# Mutating an antibody Fv against a molybdopterin synthase subunit

The target is the molybdopterin synthase sulfur carrier subunit from Agrilactobacillus.

Target sequence: MIKIKLFAYLQEMVDANEIEVAFANDTPTTADLKQAVAGAYPVVAAYLPPVRLAVDEAFVGEEAVLDITETHEYALIPPVSGG

Starting Fv, numbered sequentially along each chain: VH: QVQLVQSGAEVKKPGASVKVSCKASGYIFSDYSLSWVRQAPGQGLEWMGVIYVWGEIEYAQKLQGRVTMTTDTSTSTAYMELRSLRSDDTAVYYCARTKAKTMYVWGQGTTVTVSS VL: DIQMTQSPSSLSASVGDRVTITCRASEDISKKLSWYQQKPGKAPKLLIYAADKLQTGVPSRFSGSGSGTDFTLTISSLQPEDFATYYCQQYDSGTTFGQGTKLEIK

In silico complex, binder last:
């Protein structure tokens, strides 16, 4: 189980500031993370493609491999304003 | 190649304000959080705050209300403004590229002297 | 506020010595601790993050250990360029630096 902070419209759609998701493997990608979130919270699924993942307060790409066996802070950041 | 270049030294009177700039190069400015840290003469490091990649700013509690941190993404520049200056605000002010509140790359520092 | 206490405040050692500096947190911070080196007139430089992970470009004679409240920075064989002040930093809740440890070479 990992905890993911939600921002902007994701918070409103889920009615929570933070969610927990689980993975079958220990090395999911950013894309895998988004897919797991869509599965657990179908209400946000259509809105996830433009959302960026931040790991430890820095953005990562869609193909970035995540080390969920170590402690990290995860956040899903919608494109609300440039930069 | 990653660099943070800060504005020059400032001398201010008590009650004034100072605004220090920090220009980034060699990386995608908006992909990383940025922190400000200061160091009074002969003293240790004091964290002032962080600008997160998602736009939220967390300020050190003791400076809340006197400090404003901003960015200009078009120029890859961060700013820190400290208002209502006191003599104990005399310090070297550093910006630092941050990941998980760890400061990986530091600017050269900006000396701010507050004296009457 | 999480307080960070470094020991010793200063020390002198000879080239080649094994040097140990400690940092104690007032509460459990897991491994959310970094170590910095600062030479006079220069910005700090990151040495260790996540308690025990060596930053790129830092010599392998530097190492970190610890979890919870007690942390150690070790220099296995002291070199002349290691004369500096060393700071720990917790980042579990807010950010707090230790007061620093000044390392002088005999």
């Amino acid at each position: 189980m990992i905890k993911i902070k939600l921002f902007a419209y994701l918070q409103e759609m889920v009615d929570a500031n933070e969610i927990e998701v689980a993975f079958a493997n220990d090395t999911p990608t950013t894309a895998d993370l988004k897919q797991a979130v869509a599965g657990a919270y179908p209400v946000v699924a259509a809105y996830l493609p433009p959302v960026r993942l931040a790991v430890d307060e820095a953005f990562v790409g869609e193909e970035a491999v995540l080390d969920i066996t170590e402690t990290h802070e995860y956040a899903l950041i919608p494109p609300v304003s440039g930069g | 190649q990653v660099q943070l270049v800060q504005s020059g030294a400032e001398v201010k009177k008590p009650g004034a304000s100072v605004k220090v700039s920090c220009k980034a190069s060699g990386y995608i400015f908006s992909d990383y959080s940025l922190s400000w840290v200061r160091q009074a003469p002969g003293q240790g490091l004091e964290w002032m705050g962080v600008i997160y990649v998602w736009g939220e700013i967390e300020y050190a509690q003791k400076l809340q209300g006197r400090v404003t941190m901003t960015t200009d993404t078009s120029t890859s520049t961060a700013y820190m403004e400290l208002r209502s200056l006191r003599s104990d605000d005399t310090a070297v002010y550093y910006c630092a590229r941050t990941k998980a509140k760890t400061m990986y790359v530091w600017g050269q520092g900006t000396t701010v002297t507050v004296s009457s | 506020d999480i307080q960070m206490t470094q020991s010793p405040s200063s020390l002198s050692a000879s080239v080649g010595d094994r040097v140990t500096i400690t940092c104690r947190a007032s509460e459990d911070i897991s491994k959310k601790l970094s170590w910095y080196q600062q030479k006079p007139g220069k910005a700090p430089k990151l040495l260790i993050y996540a308690a025990d992970k060596l930053q790129t470009g830092v010599p392998s004679r530097f190492s970190g250990s610890g979890s919870g409240t007690d942390f150690t920075l070790t220099i296995s064989s002291l070199q002349p360029e290691d004369f500096a002040t060393y700071y720990c930093q917790q980042y579990d809740s807010g950010t707090t630096f230790g007061q620093g440890t000044k390392l002088e070479i005999k």

All structures and binding changes here are computed predictions, not measurements.

## Step 1: heavy-chain Asp31Ser + Val53Thr

Asp31 forms a salt bridge with target Arg52 and meets target Phe59 through packing and a backbone hydrogen bond. Val53 rests against target Glu57 and Phe59.

With these mutations, predicted association deteriorates, and the starting design remains the incumbent. No reliable pose emerges, so lost charge and added polarity are only possible causes.

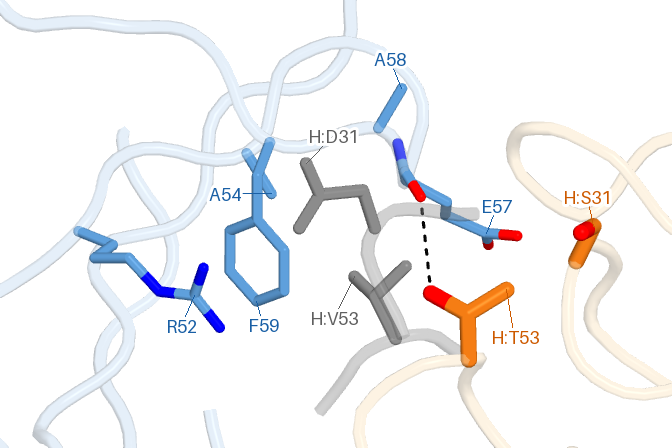
Heavy-chain Asp31Ser + Val53Thr near target Arg52, Glu57 and Phe59, with old side chains gray, new ones orange and target residues blue. Each close-up shows one of several predicted models, with close polar atoms joined by dashes; the text goes by what most predictions agree on, which may be fewer bonds.

## Step 2: heavy-chain Trp54His + Lys99Arg, light-chain Lys53Arg

Trp54 lies against target Phe7, Glu57 and Ile77, and Lys99 against target Asp56. Light-chain Lys53 pairs with target Glu70.

These mutations weaken predicted binding and are dropped. The pose is uncertain, but histidine may cover the greasy Phe7 and Ile77 poorly.

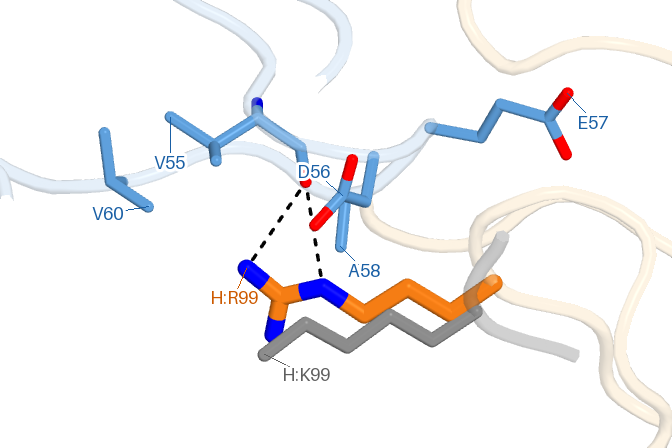
Heavy-chain Lys99Arg near target Asp56 and Glu57.

## Step 3: heavy-chain Val53Ala + Trp54Phe + Lys99Arg + Tyr104Asp

Val53, Trp54 and Lys99 hold the contacts just described, while Tyr104 makes no lasting contact.

Predicted affinity goes down, and the incumbent stays. There is no dependable pose. Lys99Arg features in both this setback and the previous one, though never alone.

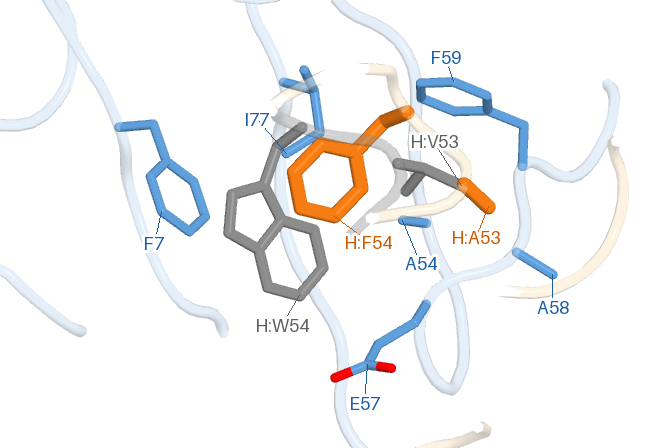
Heavy-chain Trp54Phe + Val53Ala near target Phe7, Glu57, Phe59 and Ile77.

## Step 4: heavy-chain Phe29Ile + Trp54Phe + Glu56Tyr + Thr98Glu

Of these, only Trp54 engages the target substantially. Thr98 grazes target Glu57.

Modelled association improves, making this the incumbent. The pose shifts: Phe54 meets target Phe7, Ala54, Phe59 and Ile77, while Tyr56 covers target Phe7, Ala8, Ile77, Pro78 and Val80. Ile29 makes no contact, and Glu98 sits near the like-charged target Glu57.

Heavy-chain Asp31 loses its contacts, but heavy-chain Glu58 gains a salt bridge with target Lys5, Tyr52 reaches target Phe7, and Ser33 hydrogen-bonds to target Glu57. Broader aromatic coverage of a hydrophobic patch plausibly helps, though no mutation is isolated.

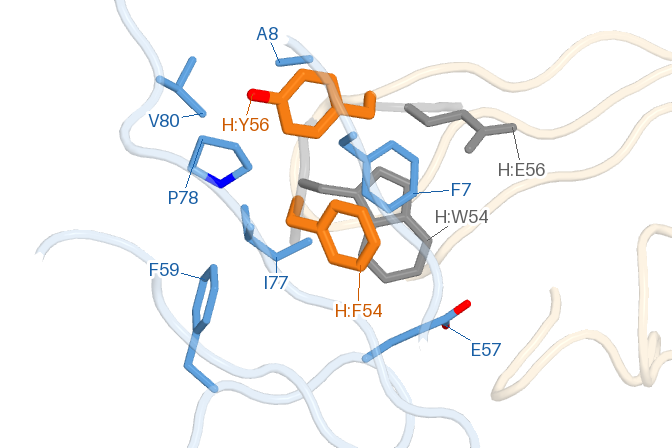
Heavy-chain Trp54Phe + Glu56Tyr near target Phe7, Ala8, Phe59 and Ile77.

## Step 5: heavy-chain Glu58Gln, light-chain Tyr91Arg

Glu58 pairs with target Lys5, and Tyr91 leans on target Glu73.

The pair greatly weakens predicted binding and is discarded. No trustworthy pose results. Neutral glutamine cannot keep the salt bridge, but losing the tyrosine ring could also matter.

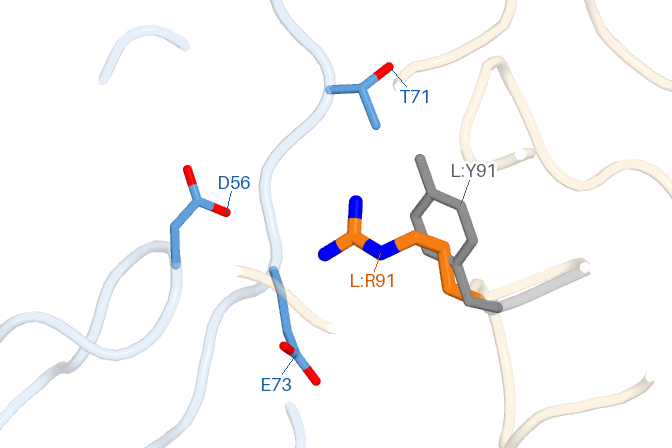
Light-chain Tyr91Arg near target Asp56, Thr71 and Glu73.

## Step 6: heavy-chain Val53His + Glu98Tyr + Ala100Lys, light-chain Lys53Asn

Val53 touches target Glu57, with Glu98 nearby. Ala100 sits against target Asp56, and light-chain Lys53 just brushes target Glu70.

Expected affinity falls sharply, so the incumbent stands. The pose is unresolved; larger heavy-chain side chains may crowd the target's Asp56–Glu57 loop.

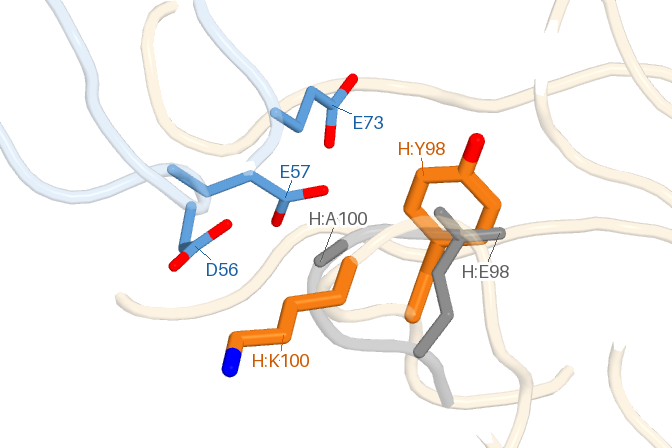
Heavy-chain Ala100Lys + Glu98Tyr near target Asp56, Glu57 and Glu73.

## Step 7: heavy-chain Tyr32His + Lys101Arg, light-chain Thr95Ile

Lys101 lightly touches target Glu57 and Glu73. Tyr32 and Thr95 have no stable contacts.

Predicted association improves, and all three carry forward. Only Arg101 reaches the target, lying against Glu73 but also near the positive Lys5. Arginine may suit this partly acidic surface, although the other mutations could act indirectly.

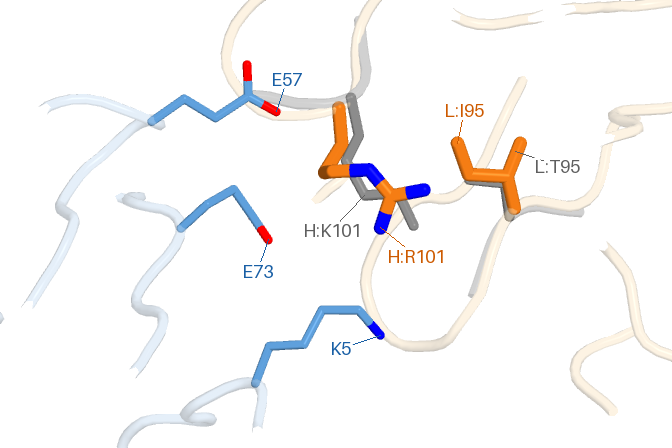
Heavy-chain Lys101Arg and light-chain Thr95Ile, with target Lys5, Glu57 and Glu73.

## Step 8: heavy-chain Gly55Gln + Tyr56Arg, light-chain Asp92Pro

Tyr56 covers target Phe7, Ala8, Pro78 and Val80, and hydrogen-bonds to the Pro78 backbone. Asp92 forms a salt bridge with target Lys3. Gly55 has no steady partner.

These changes weaken modelled binding severely and are rejected. No credible pose remains, perhaps because they put charge on a hydrophobic patch while removing a salt bridge.

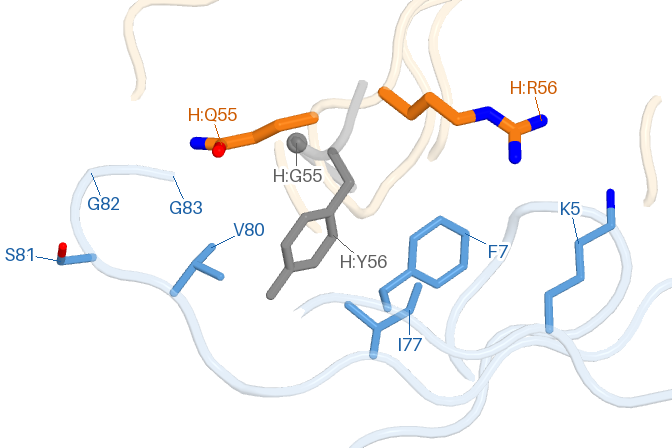
Heavy-chain Tyr56Arg + Gly55Gln near target Phe7, Ile77 and Val80.

## Step 9: heavy-chain Tyr52Pro

Tyr52 lies against target Lys5 and Phe7.

Predicted affinity drops steeply, and tyrosine stays. Without a reliable pose the cause is uncertain, but proline removes the aromatic ring and may distort CDR-H2.

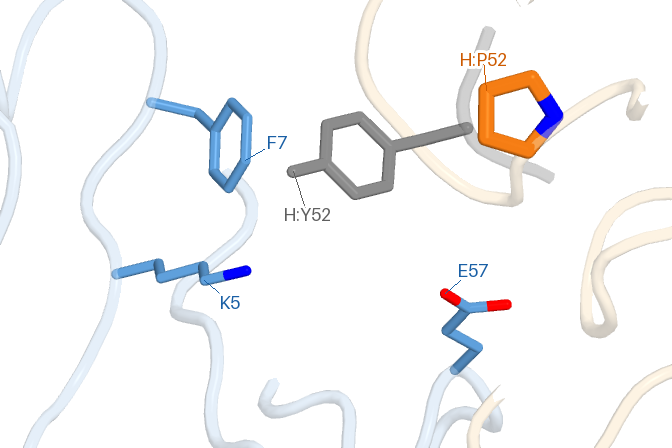
Heavy-chain Tyr52Pro near target Lys5, Phe7 and Glu57.

## Step 10: heavy-chain Val53Ala

Val53 presses against target Glu57.

With alanine, computed association improves, giving a new incumbent. Ala53 scarcely reaches Glu57, but heavy-chain Tyr52 and Glu98 now settle against that residue, and heavy-chain Arg101 gains a backbone hydrogen bond to it. Tyr52 lets go of target Lys5.

The smaller side chain probably lets its neighbours close in. The same mutation lost in step 3, with different companions and a different parent.

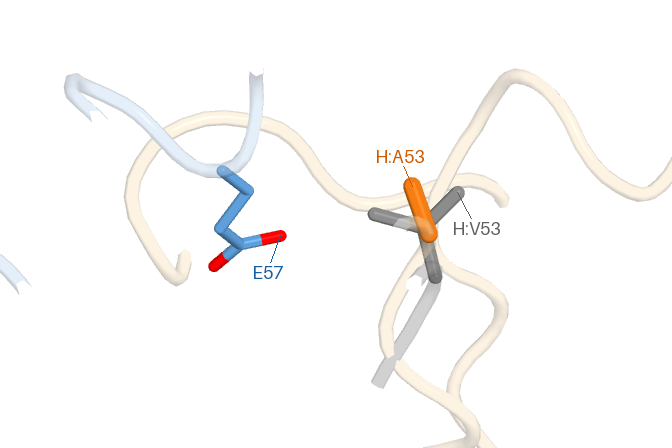
Heavy-chain Val53Ala beside target Glu57.

## Step 11: heavy-chain Tyr52Phe + Gly55Thr

Tyr52 contacts target Phe7 and Glu57, while Gly55 makes no lasting contact.

The pair markedly weakens predicted binding and is set aside. The pose is uncertain. Either the tyrosine hydroxyl matters or the loop needs glycine's flexibility, which would also fit step 8.

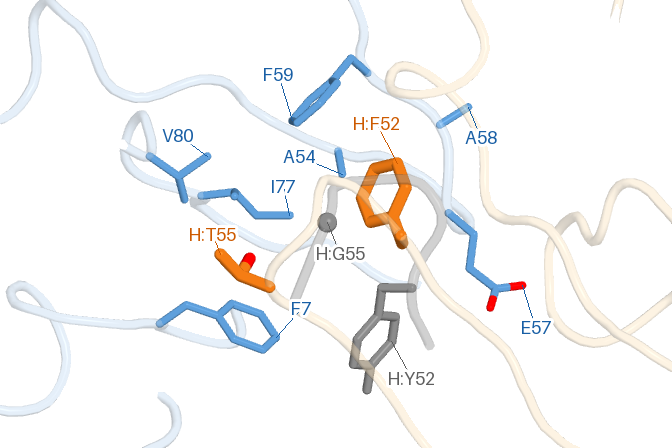
Heavy-chain Tyr52Phe + Gly55Thr near target Phe7, Glu57 and Ile77.

## Step 12: heavy-chain Phe54Lys

Phe54 nestles among target Phe7, Ala54, Glu57, Phe59, Ala75 and Ile77.

Expected affinity plunges, so phenylalanine is retained. No dependable pose is found. Burying a charge in this mostly nonpolar site is probably costly, even with Glu57 nearby.

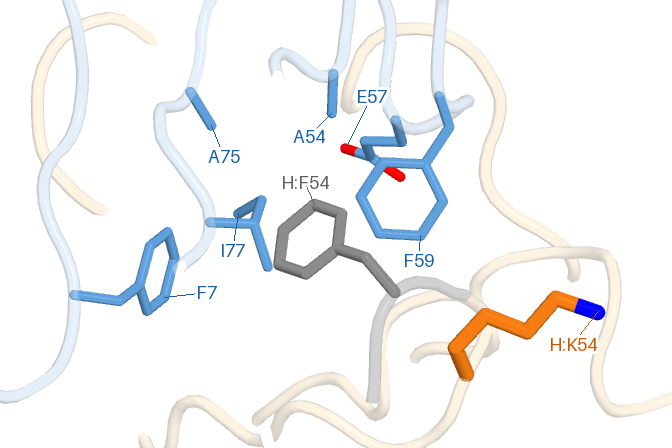
Heavy-chain Phe54Lys laid onto the incumbent's pose, among target Phe7, Ala54, Phe59 and Ile77.

## Step 13: heavy-chain Ile28Thr + Ala53Val + Ile57Thr, light-chain Asp92Tyr

Ala53 grazes target Glu57, and Asp92 pairs with target Lys3. Neither isoleucine holds a contact.

Predicted association deteriorates greatly, and the incumbent stays. Tyr92 keeps packing and a backbone hydrogen bond with Lys3, but no salt bridge. Val53 presses on Glu57 again, and the threonines make no contact.

Heavy-chain Arg101 loses its bond to target Glu57, light-chain Lys53 its bridge to target Glu70, and light-chain Ala50 its contact with target Thr71. Lost charge pairs and renewed crowding may both contribute.

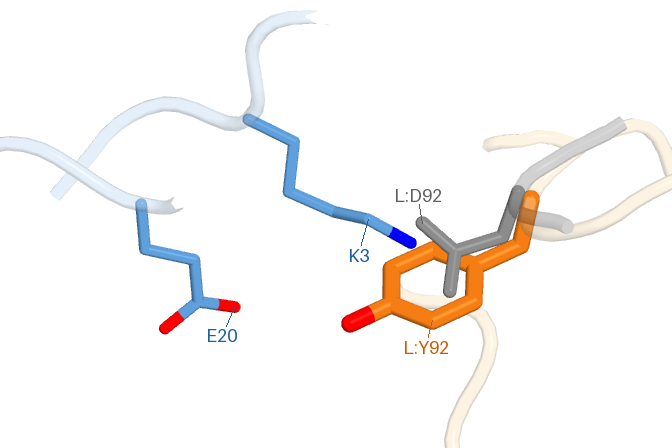
Light-chain Asp92Tyr with target Lys3 and Glu20.

## Step 14: heavy-chain Ala100Gly, light-chain Lys32Arg

Ala100 rests on target Asp56. Lys32 touches target Thr71 and forms a salt bridge with target Glu73.

Together they strengthen modelled binding, and the variant becomes the incumbent. Gly100 makes backbone hydrogen bonds with target Asp56 and Glu57. Arg32 keeps lysine's contacts and adds a hydrogen bond to the target His72 backbone, despite approaching the positive target Lys3.

The added bonds may outweigh packing lost by heavy-chain Phe54 and Arg101 and light-chain Ala50, but the credit cannot be divided.

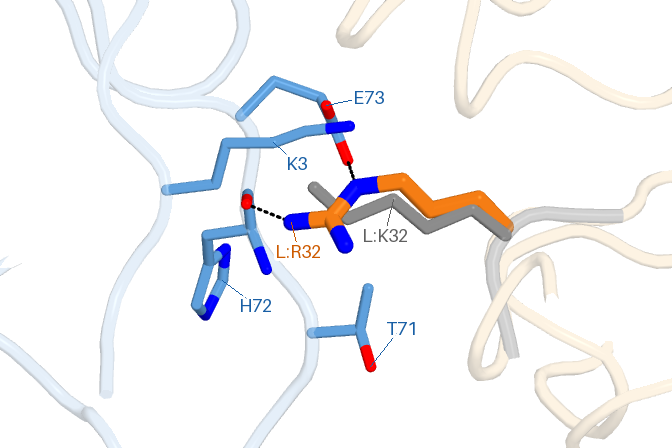
Light-chain Lys32Arg near target Lys3, Thr71, His72 and Glu73.

## Step 15: heavy-chain Glu58Tyr

Glu58 holds its salt bridge with target Lys5.

Predicted affinity falls heavily, and glutamate stays. Tyr58 lies against target Phe7 instead, heavy-chain Tyr56 loses target Ile77, and light-chain Asp92 shifts its backbone bond from target Lys3 to Lys5. The new packing apparently cannot replace the charge pair, consistent with step 5.

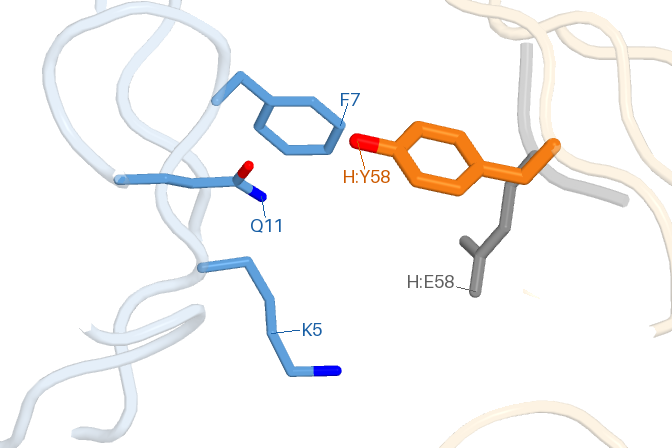
Heavy-chain Glu58Tyr near target Lys5, Phe7 and Gln11.

## Step 16: heavy-chain Ser33Tyr + Glu58Pro, light-chain Tyr91Asn

Ser33 skims target Glu57, Glu58 pairs with target Lys5, and Tyr91 rests on target Glu73.

Modelled association deteriorates sharply, and the mutations are dropped. No reliable pose emerges. The Lys5 bridge is again impossible, and Tyr33 may add crowding.

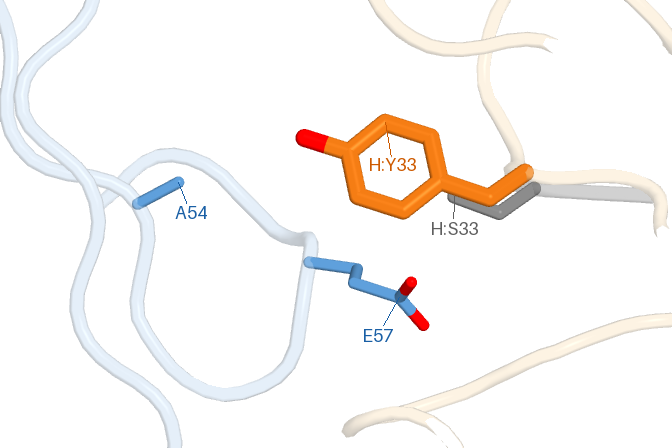
Heavy-chain Ser33Tyr laid onto the incumbent's pose, near target Ala54 and Glu57.

## The final design

The best design comes from step 14 and combines steps 4, 7, 10 and 14. It is predicted to bind far better than the start, with a confidently modelled interface.

Final sequence: VH: QVQLVQSGAEVKKPGASVKVSCKASGYIISDHSLSWVRQAPGQGLEWMGVIYAFGYIEYAQKLQGRVTMTTDTSTSTAYMELRSLRSDDTAVYYCAREKGRTMYVWGQGTTVTVSS VL: DIQMTQSPSSLSASVGDRVTITCRASEDISKRLSWYQQKPGKAPKLLIYAADKLQTGVPSRFSGSGSGTDFTLTISSLQPEDFATYYCQQYDSGITFGQGTKLEIK

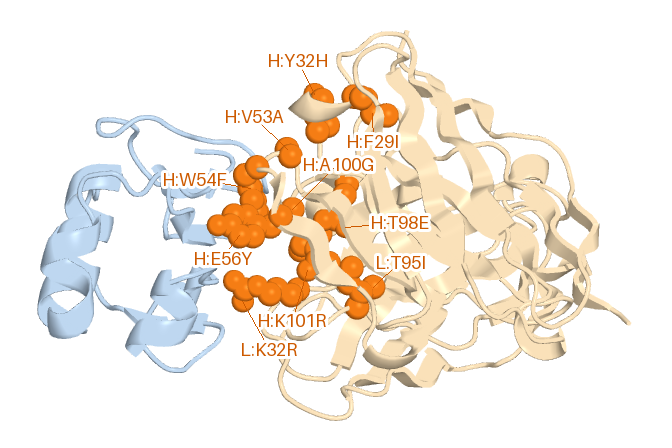
The final complex, with target pale blue, binder pale orange and side chains that differ from the start as orange spheres.

## What this target wants

The predictions favor aromatic heavy-chain residues over the hydrophobic patch around target Phe7 and Ile77: Tyr52, Phe54 and Tyr56. Lysine at 54 and proline at 52 each sharply reduce predicted binding on their own.

They also favor complementary charges. Heavy-chain Glu58 pairs with target Lys5, and every variant replacing it fares much worse. Light-chain Asp92 pairs with target Lys3, while light-chain Arg32 and Lys53 answer target Glu73 and Glu70. Light-chain Tyr91 adds packing on Glu73.

At the target's Asp56–Glu57 loop, the models prefer small residues, heavy-chain Ala53 and Gly100, alongside positive ones: heavy-chain Lys99 against Asp56 and Arg101 in a salt bridge with Glu57. They argue against crowding this loop, charging the aromatic cluster or trading salt bridges for packing. Replacing heavy-chain Gly55 also looks risky, though it is never tested alone.